# Substitutions in a minibinder against an XRE-family transcriptional regulator

The target is a transcriptional regulator with an XRE-family HTH domain from Quisquiliibacterium transsilvanicum.

Target sequence: MPKKLTPEGAMPSLVEERLRVWGRCIRAQRITQRITTLQLAERMNISRATLQRLERGDAGASTGNYLRAFLVLGILDVVAPVPPQRFWQETEGKRVVHAGGRAHDDDF

Starting binder sequence: PPFRFSPRIAAQLDRVIEVNEYLDDTLTKGPFPELAKSNPAARERFEELQALQEAGFNAEDAMKEAAFAGDDEGATRVFEEWRAKAHAVLGI

Folding the sequences together gives this model.
Amino acid sequence: MPKKLTPEGAMPSLVEERLRVWGRCIRAQRITQRITTLQLAERMNISRATLQRLERGDAGASTGNYLRAFLVLGILDVVAPVPPQRFWQETEGKRVVHAGGRAHDDDF
Amino acid sequence: PPFRFSPRIAAQLDRVIEVNEYLDDTLTKGPFPELAKSNPAARERFEELQALQEAGFNAEDAMKEAAFAGDDEGATRVFEEWRAKAHAVLGI
């Protein structure tokens, strides 16, 4: 059965796990770089409570704050790389005609 | 080389963080935040918990600063001072 988007206030378990991993990356890198909670929160212009929510992977924390934390810590390109162009551009070189429905890959 | 806390300091920090996460949940979720808006006794308790949460953030950062400087005994003293506050406010 294809996976549905959950209603507001509920989160699929794989998304929750990914957020926990993101939060652990933020905390581990902050500690590795000898940055206190106050220092990172001030650099991001957020409260320490907000930073704590990011570090535990809170689903209510904004995606922008996660990405900004990655940027400040220097791990943005590792943790959230720009996806391959096929996911966000119309076509390579525009107006490319492709073979029919059983293309060489089953890309999902 | 990348910094790592000793096992003792890591465990002490985890305890401070655990209590602060409990406080964050209590202060932001469930019925208590709404009750505190209109009930003076609940508001006083709410503010007491906010003060403990702030003390937890201060303790975490002070412990980290001490440990970064190689002063694990200083970090443990900060932890013990915080634990006394947490015991007085939460009974833990």

All structures and outcomes here are computed predictions, and none has been tested in the laboratory.

## F68W + K85R

Q: What do F68W in helix 3 and K85R in helix 4 do to the starting binder?

A: Predicted affinity is higher, and this variant becomes the parent, the design on which further substitutions are made. Binder Trp68 rests against target Arg34 as Phe68 does, while position 85 makes no lasting target contact with either side chain. The broader indole ring may cover more surface, though the two substitutions are not separated.

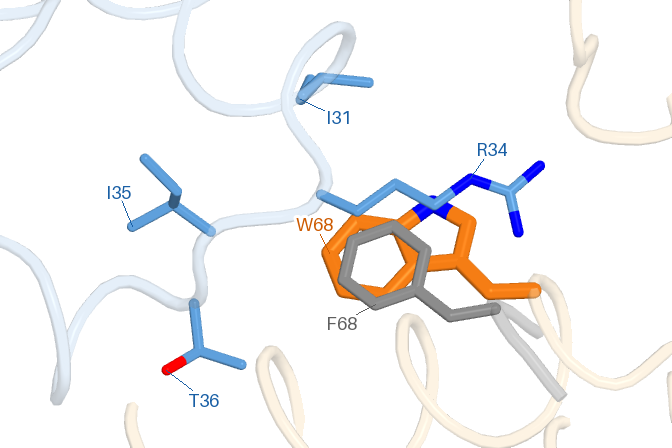
F68W beside target Ile31, Arg34, Ile35 and Thr36, with the old side chain gray, the new one orange and target residues blue. These views use one predicted model apiece and draw its polar contacts as dashes; the text goes by what most predictions agree on, which may be fewer bonds.

## I17W + D61Q

Q: How does the parent respond to I17W in helix 1 with D61Q in helix 3?

A: The predicted effect is strongly negative, so the parent stays. Binder Asp61 forms a salt bridge with target Arg48 and hydrogen bonds to the Thr37 side chain and the backbone of Thr37 and Leu38. Gln61 keeps only the packing against target Thr36, which binder Glu65 loses. Binder Trp17 settles against target Arg27 and Glu55, but the broken network probably outweighs this.

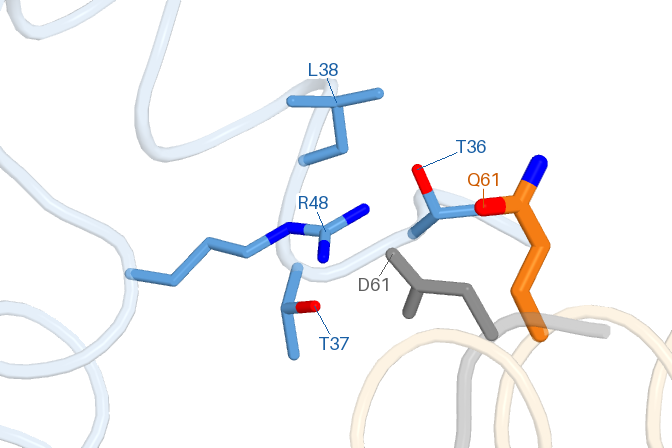
D61Q with target Thr36, Thr37, Leu38 and Arg48.

## D14E + E60Y + K64R

Q: What follows from D14E in helix 1 plus E60Y and K64R in helix 3?

A: Predicted affinity is far lower, and the variant is dropped. In the parent, Asp14 grazes target Arg27, Glu60 pairs with target Arg30, and Lys64 puts a positive charge near that same arginine. The variant cannot be placed reliably, so its contacts are unknown. Removing the acid while keeping a positive neighbour may leave the repulsion unbalanced.

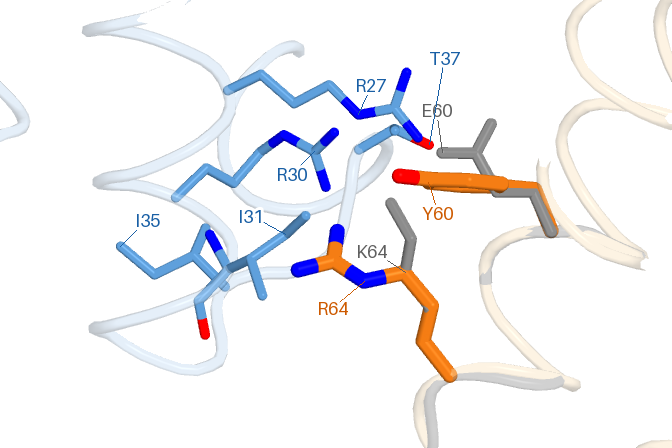
K64R and E60Y laid onto the parent's pose, near target Arg27, Arg30, Ile31, Ile35 and Thr37.

## D24S

Q: What does D24S in helix 1 do?

A: Its predicted effect is negative, and Asp24 is retained. This binder aspartate lies against target Arg53 and forms salt bridges with Arg53 and Arg56, whereas serine merely brushes target Gln52. Since the substitution comes alone, it suggests that a neutral hydroxyl is a poor replacement for a carboxylate beside these arginines.

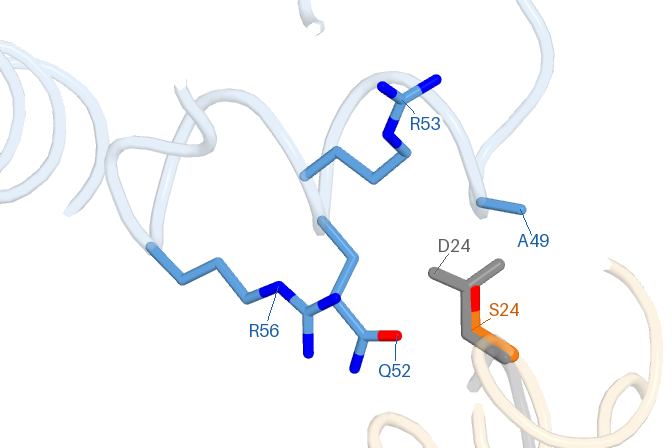
D24S with target Ala49, Gln52, Arg53 and Arg56.

## D24A + E65N

Q: And D24A, combined with E65N in helix 3?

A: The variant has much lower predicted affinity and is set aside. No dependable binding arrangement emerges. Alanine cannot make the salt bridges of binder Asp24, and the shorter asparagine may not reach target Thr36 as binder Glu65 does. Either substitution could contribute.

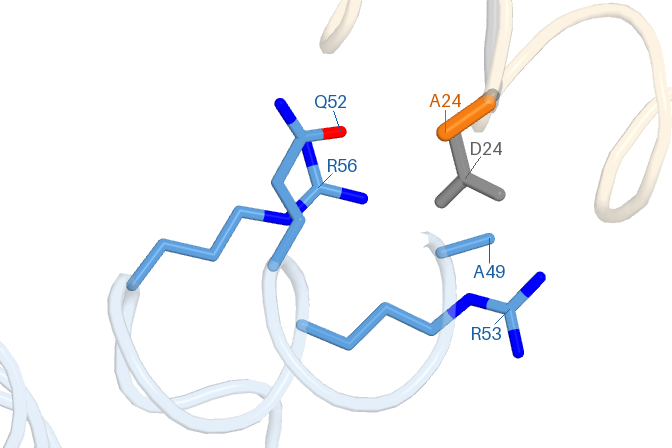
D24A laid onto the parent's pose, with target Ala49, Gln52, Arg53 and Arg56.

## T28N + N58Q

Q: How do T28N in helix 1 and N58Q in helix 3 fare?

A: They have a large negative predicted effect, and neither is kept. Binder position 28 only skims target Arg53 before and after. Binder Asn58 hydrogen bonds to target Arg48, while Gln58 hardly meets it. The extra methylene may misplace the amide, although this small contact change does not fully explain so large a drop.

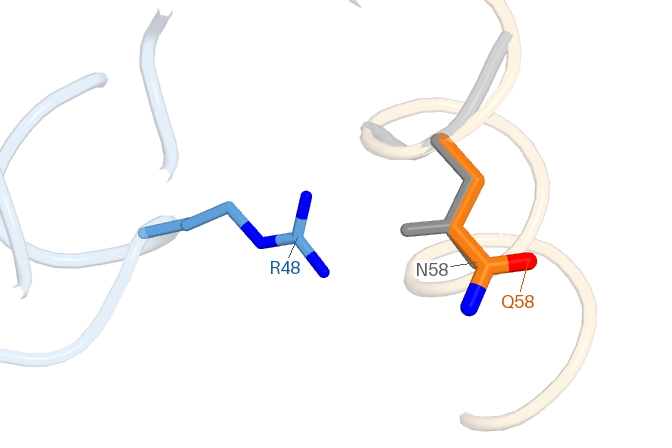
N58Q beside target Arg48.

## N58D + A86V + H87Q

Q: What about N58D, together with A86V and H87Q in helix 4?

A: The predicted effect is positive, and all three pass into the new parent. Binder Asp58 turns the hydrogen bond with target Arg48 into a salt bridge, adding charge without adding length. Binder positions 86 and 87 have no persistent target contact. The salt bridge is a plausible cause, but indirect help from helix 4 cannot be excluded.

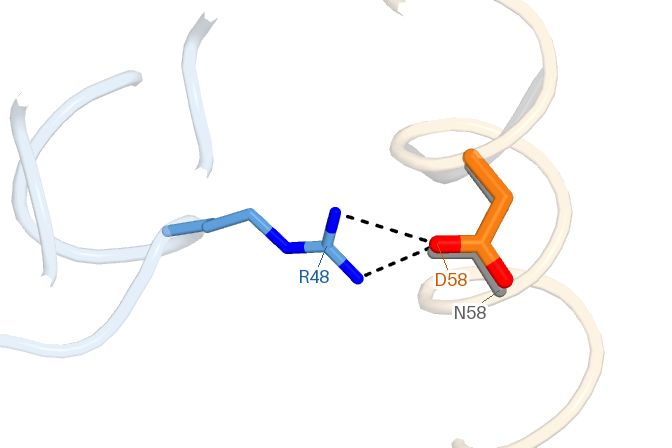
N58D beside target Arg48.

## W68E

Q: What happens with W68E in helix 3?

A: Predicted affinity is far lower, so the parent keeps Trp68. Its ring lies against target Arg34 and Ile35. In the variant, the binder sits differently on the target, with Glu68 forming a salt bridge to target Arg27. The aromatic packing seems to hold the parent's orientation in a way that another acid cannot.

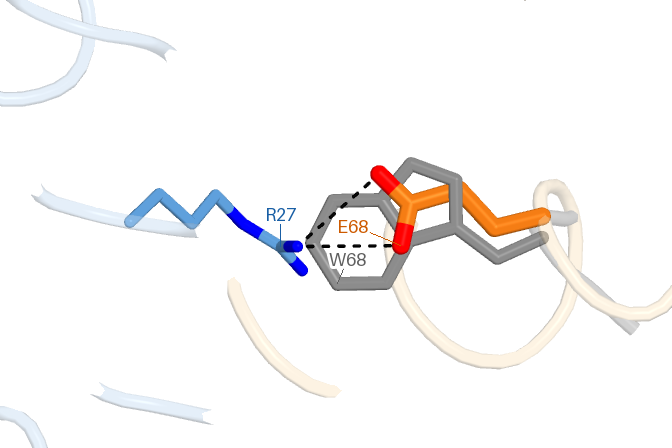
W68E with target Arg27, the old binder laid onto the new pose.

## E21G + E60D

Q: Where do E21G in helix 1 and E60D in helix 3 lead?

A: To lower predicted affinity, and the parent stands. Binder Glu21 lies along target Gln52 and Arg56, which glycine scarcely reaches, and glycine also tends to destabilize helices. The shorter binder Asp60 trades a salt bridge with target Arg30 for a hydrogen bond to Thr37. Binder Ile17 gains a backbone hydrogen bond to target Gln52, but binder Lys64 approaches the like-charged target Arg27. Both substitutions may carry a cost.

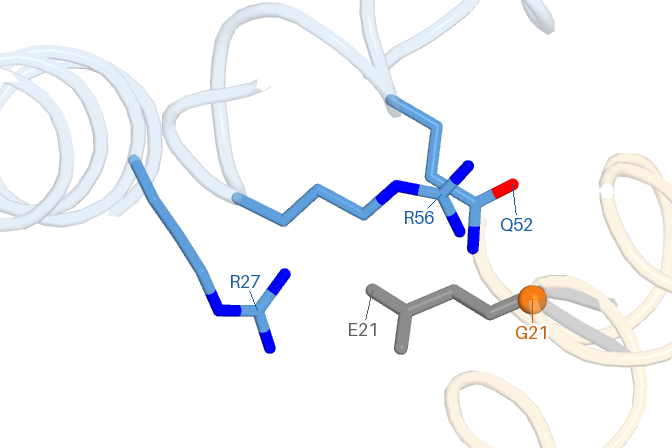
E21G with target Arg27, Gln52 and Arg56.

## F57L

Q: What is the result of F57L in helix 3?

A: The predicted effect is sharply negative, and Phe57 stays. The binder's phenyl ring spans target Arg48, Ala49 and Gln52, while leucine reaches only Arg48. Binder Glu60 also ends up near another acid, target Glu55. Hydrophobicity alone appears insufficient here, with the breadth of a flat ring better suited to this helical surface.

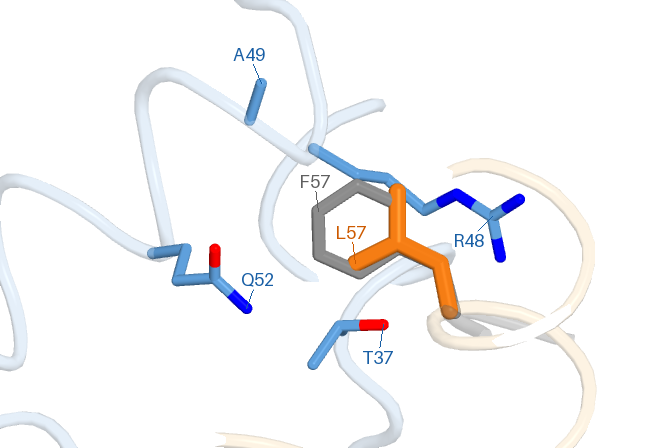
F57L with target Thr37, Arg48, Ala49 and Gln52.

## E54D + W68F

Q: How does E54D + W68F, both in helix 3, compare with the parent?

A: Predicted affinity is lower, and the pair is discarded. The shorter binder Asp54 loses the salt bridge that Glu54 makes with target Arg48. Binder Phe68 keeps target Arg34 but gives up Ile35, and binder Lys64 comes near target Arg27. This fits a preference for tryptophan at 68, though the lost salt bridge may matter too.

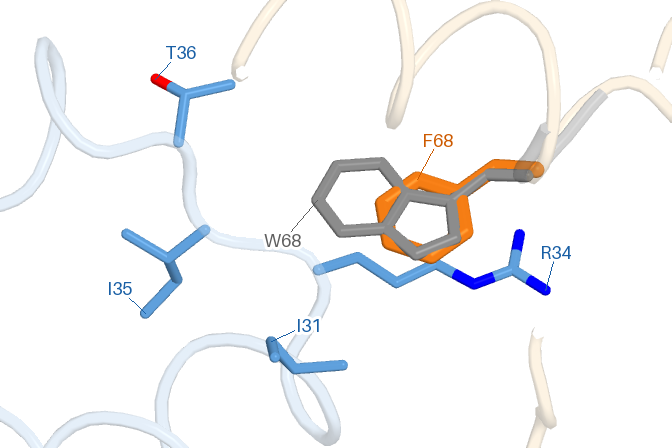
W68F with target Ile31, Arg34, Ile35 and Thr36.

## K64T

Q: What does K64T in helix 3 change?

A: Predicted affinity is far higher, and the variant becomes the parent. Binder Lys64 holds a positive charge close to target Arg30, while neutral Thr64 makes no lasting target contact. Elsewhere, binder Glu60 gains a salt bridge with target Arg27, and binder Phe3 gains packing against target Ile31 and a backbone hydrogen bond to Thr32. Relieving the repulsion probably lets the surrounding interface settle, so a substitution can help without making a contact itself.

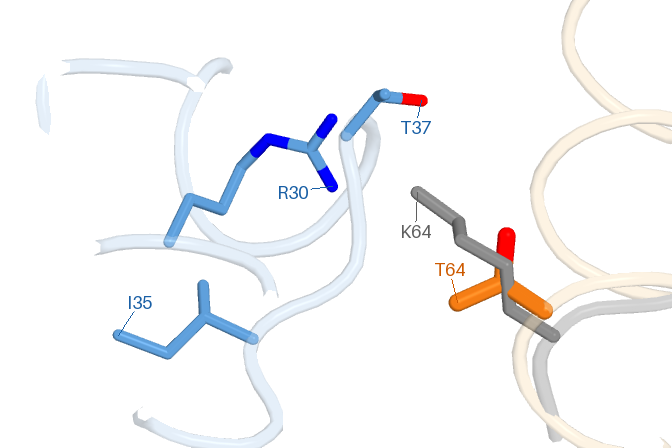
K64T with target Arg30, Ile35 and Thr37.

## E54Q

Q: How does E54Q in helix 3 turn out?

A: The predicted effect is about neutral, and the parent keeps Glu54. Binder Gln54 replaces the salt bridge to target Arg48 with a hydrogen bond. Glutamine has the length of glutamate, so reach and polarity may count for more than charge here, which also fits the contact lost by the shorter Asp54.

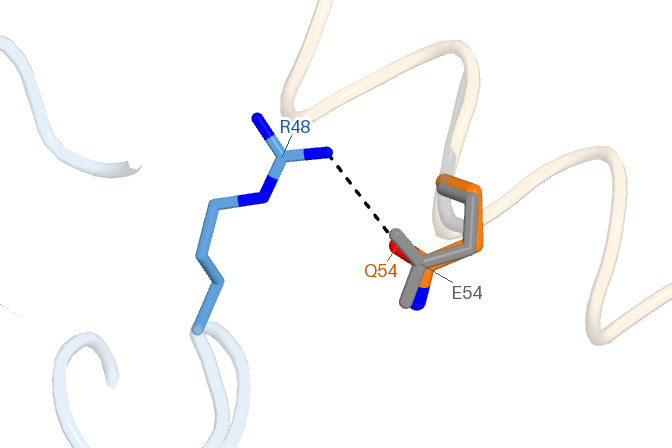
E54Q beside target Arg48.

## L13Y + E60Y

Q: What comes of L13Y in helix 1 with E60Y in helix 3?

A: The pair has a negative predicted effect and is not carried forward. Binder Leu13 only grazes target Arg27, whereas Tyr13 hydrogen bonds to target Arg30 and leans on Ile31. Binder Tyr60 hydrogen bonds to target Gln52 but forfeits salt bridges with Arg27 and Arg30.

Binder Ile17 and Asn20 gain contacts, while Phe3 loses its backbone hydrogen bond to target Thr32 and Asp24 its salt bridge to target Arg56. The new contacts apparently do not repay the lost charge pairing.

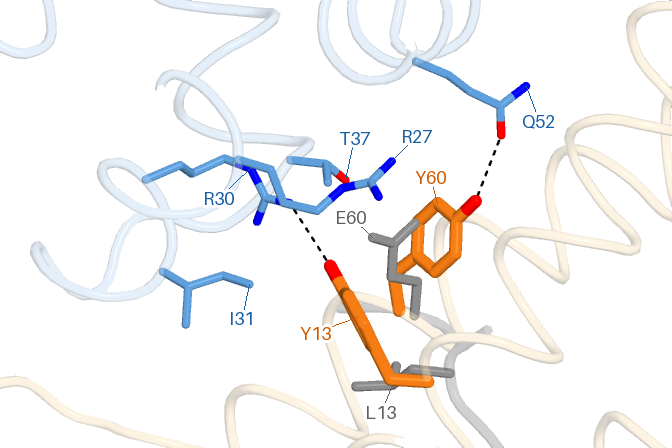
E60Y and L13Y with target Arg27, Arg30, Ile31, Thr37 and Gln52.

## D58N + E65K

Q: What do D58N and E65K, both in helix 3, do together?

A: Predicted affinity is about unchanged, and the parent remains. Binder position 58 returns from a salt bridge to a hydrogen bond with target Arg48, and Lys65 rests on target Thr36 as Glu65 does. Unless the substitutions offset each other, neither negative charge is essential, which cautions against crediting N58D alone for the earlier gain.

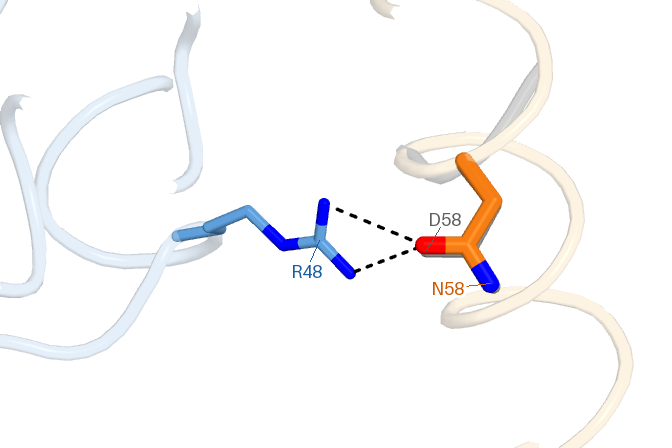
D58N beside target Arg48.

## D25K

Q: What is the effect of the charge reversal D25K in helix 1?

A: It leaves predicted affinity much the same, and Asp25 stays. Although this binder residue forms a salt bridge with target Arg56 in the starting design, it only brushes that arginine in the present parent. Lys25 makes no stable target contact, so the position is probably too peripheral for its charge to matter much.

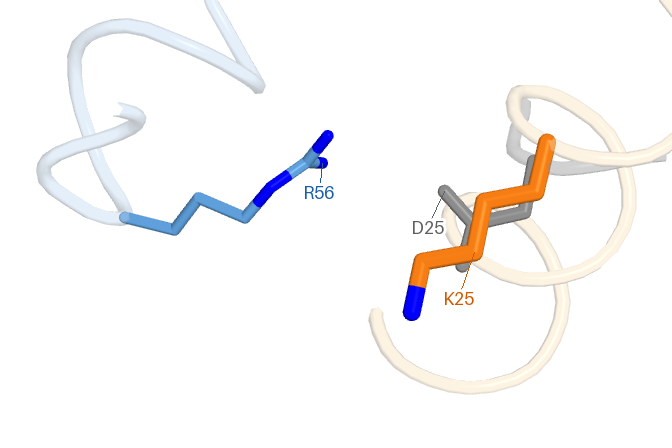
D25K with target Arg56.

## D24K + F57R

Q: How does the parent take D24K in helix 1 with F57R in helix 3?

A: The predicted effect is negative, and neither is adopted. Binder Lys24 loses the salt bridges to target Arg53 and Arg56 and makes only glancing contact with the target's Asp58. Binder Arg57 still lies against target Arg48 and Ala49 and hydrogen bonds to Gln52, though binder Glu21 loses its packing there. The flat guanidinium may partly imitate the ring, making the charge reversal the likelier cause, but this variant does not isolate it.

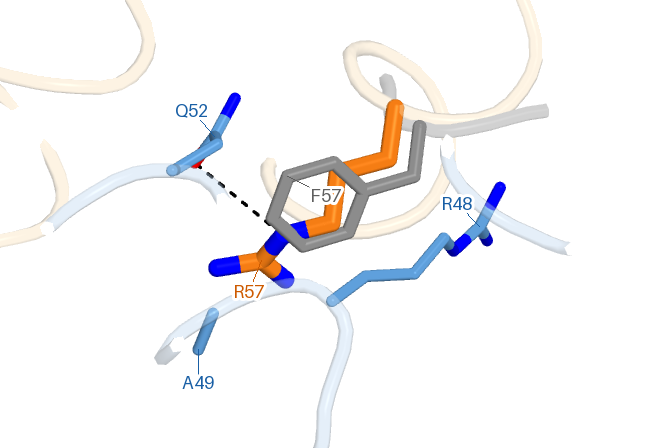
F57R with target Arg48, Ala49 and Gln52.

## The resulting design

The best design overall is the K64T variant, carrying N58D + K64T + F68W + K85R + A86V + H87Q. Its predicted affinity is far higher than the starting binder's, and its interface is modelled with confidence.

Final binder sequence: PPFRFSPRIAAQLDRVIEVNEYLDDTLTKGPFPELAKSNPAARERFEELQALQEAGFDAEDAMTEAAWAGDDEGATRVFEEWRARVQAVLGI

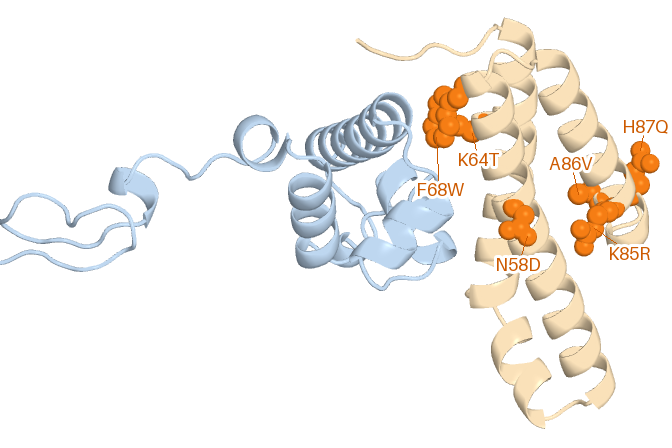
The whole final complex, with the target pale blue, the binder pale orange and side chains that differ from the start as orange spheres.

## What this target wants from a binder

The predictions favor well-placed acids facing the target's arginines: binder Asp24 at Arg53 and Arg56, binder Glu60 at Arg27 and Arg30, and binder Asp61 at Arg48 and the backbone of Thr37 and Leu38. They also favor broad aromatic side chains, with binder Phe57 across target Arg48, Ala49 and Gln52, and binder Trp68 against target Ile31 and the Arg34 to Thr36 loop, where it also hydrogen bonds to the Ile31 backbone.

Binder Phe3, Phe5, Glu21 and Glu65 supply further packing. Binder positions 54 and 58 appear to accept an acid or an amide of the same length, longer at 54 and shorter at 58, while position 64 does best with a small neutral threonine.

The predictions argue against a positive charge at binder position 64, smaller side chains at 57 or 68, and giving up the acids at 24, 60 or 61, although the evidence for 60 and 61 comes only from combined substitutions.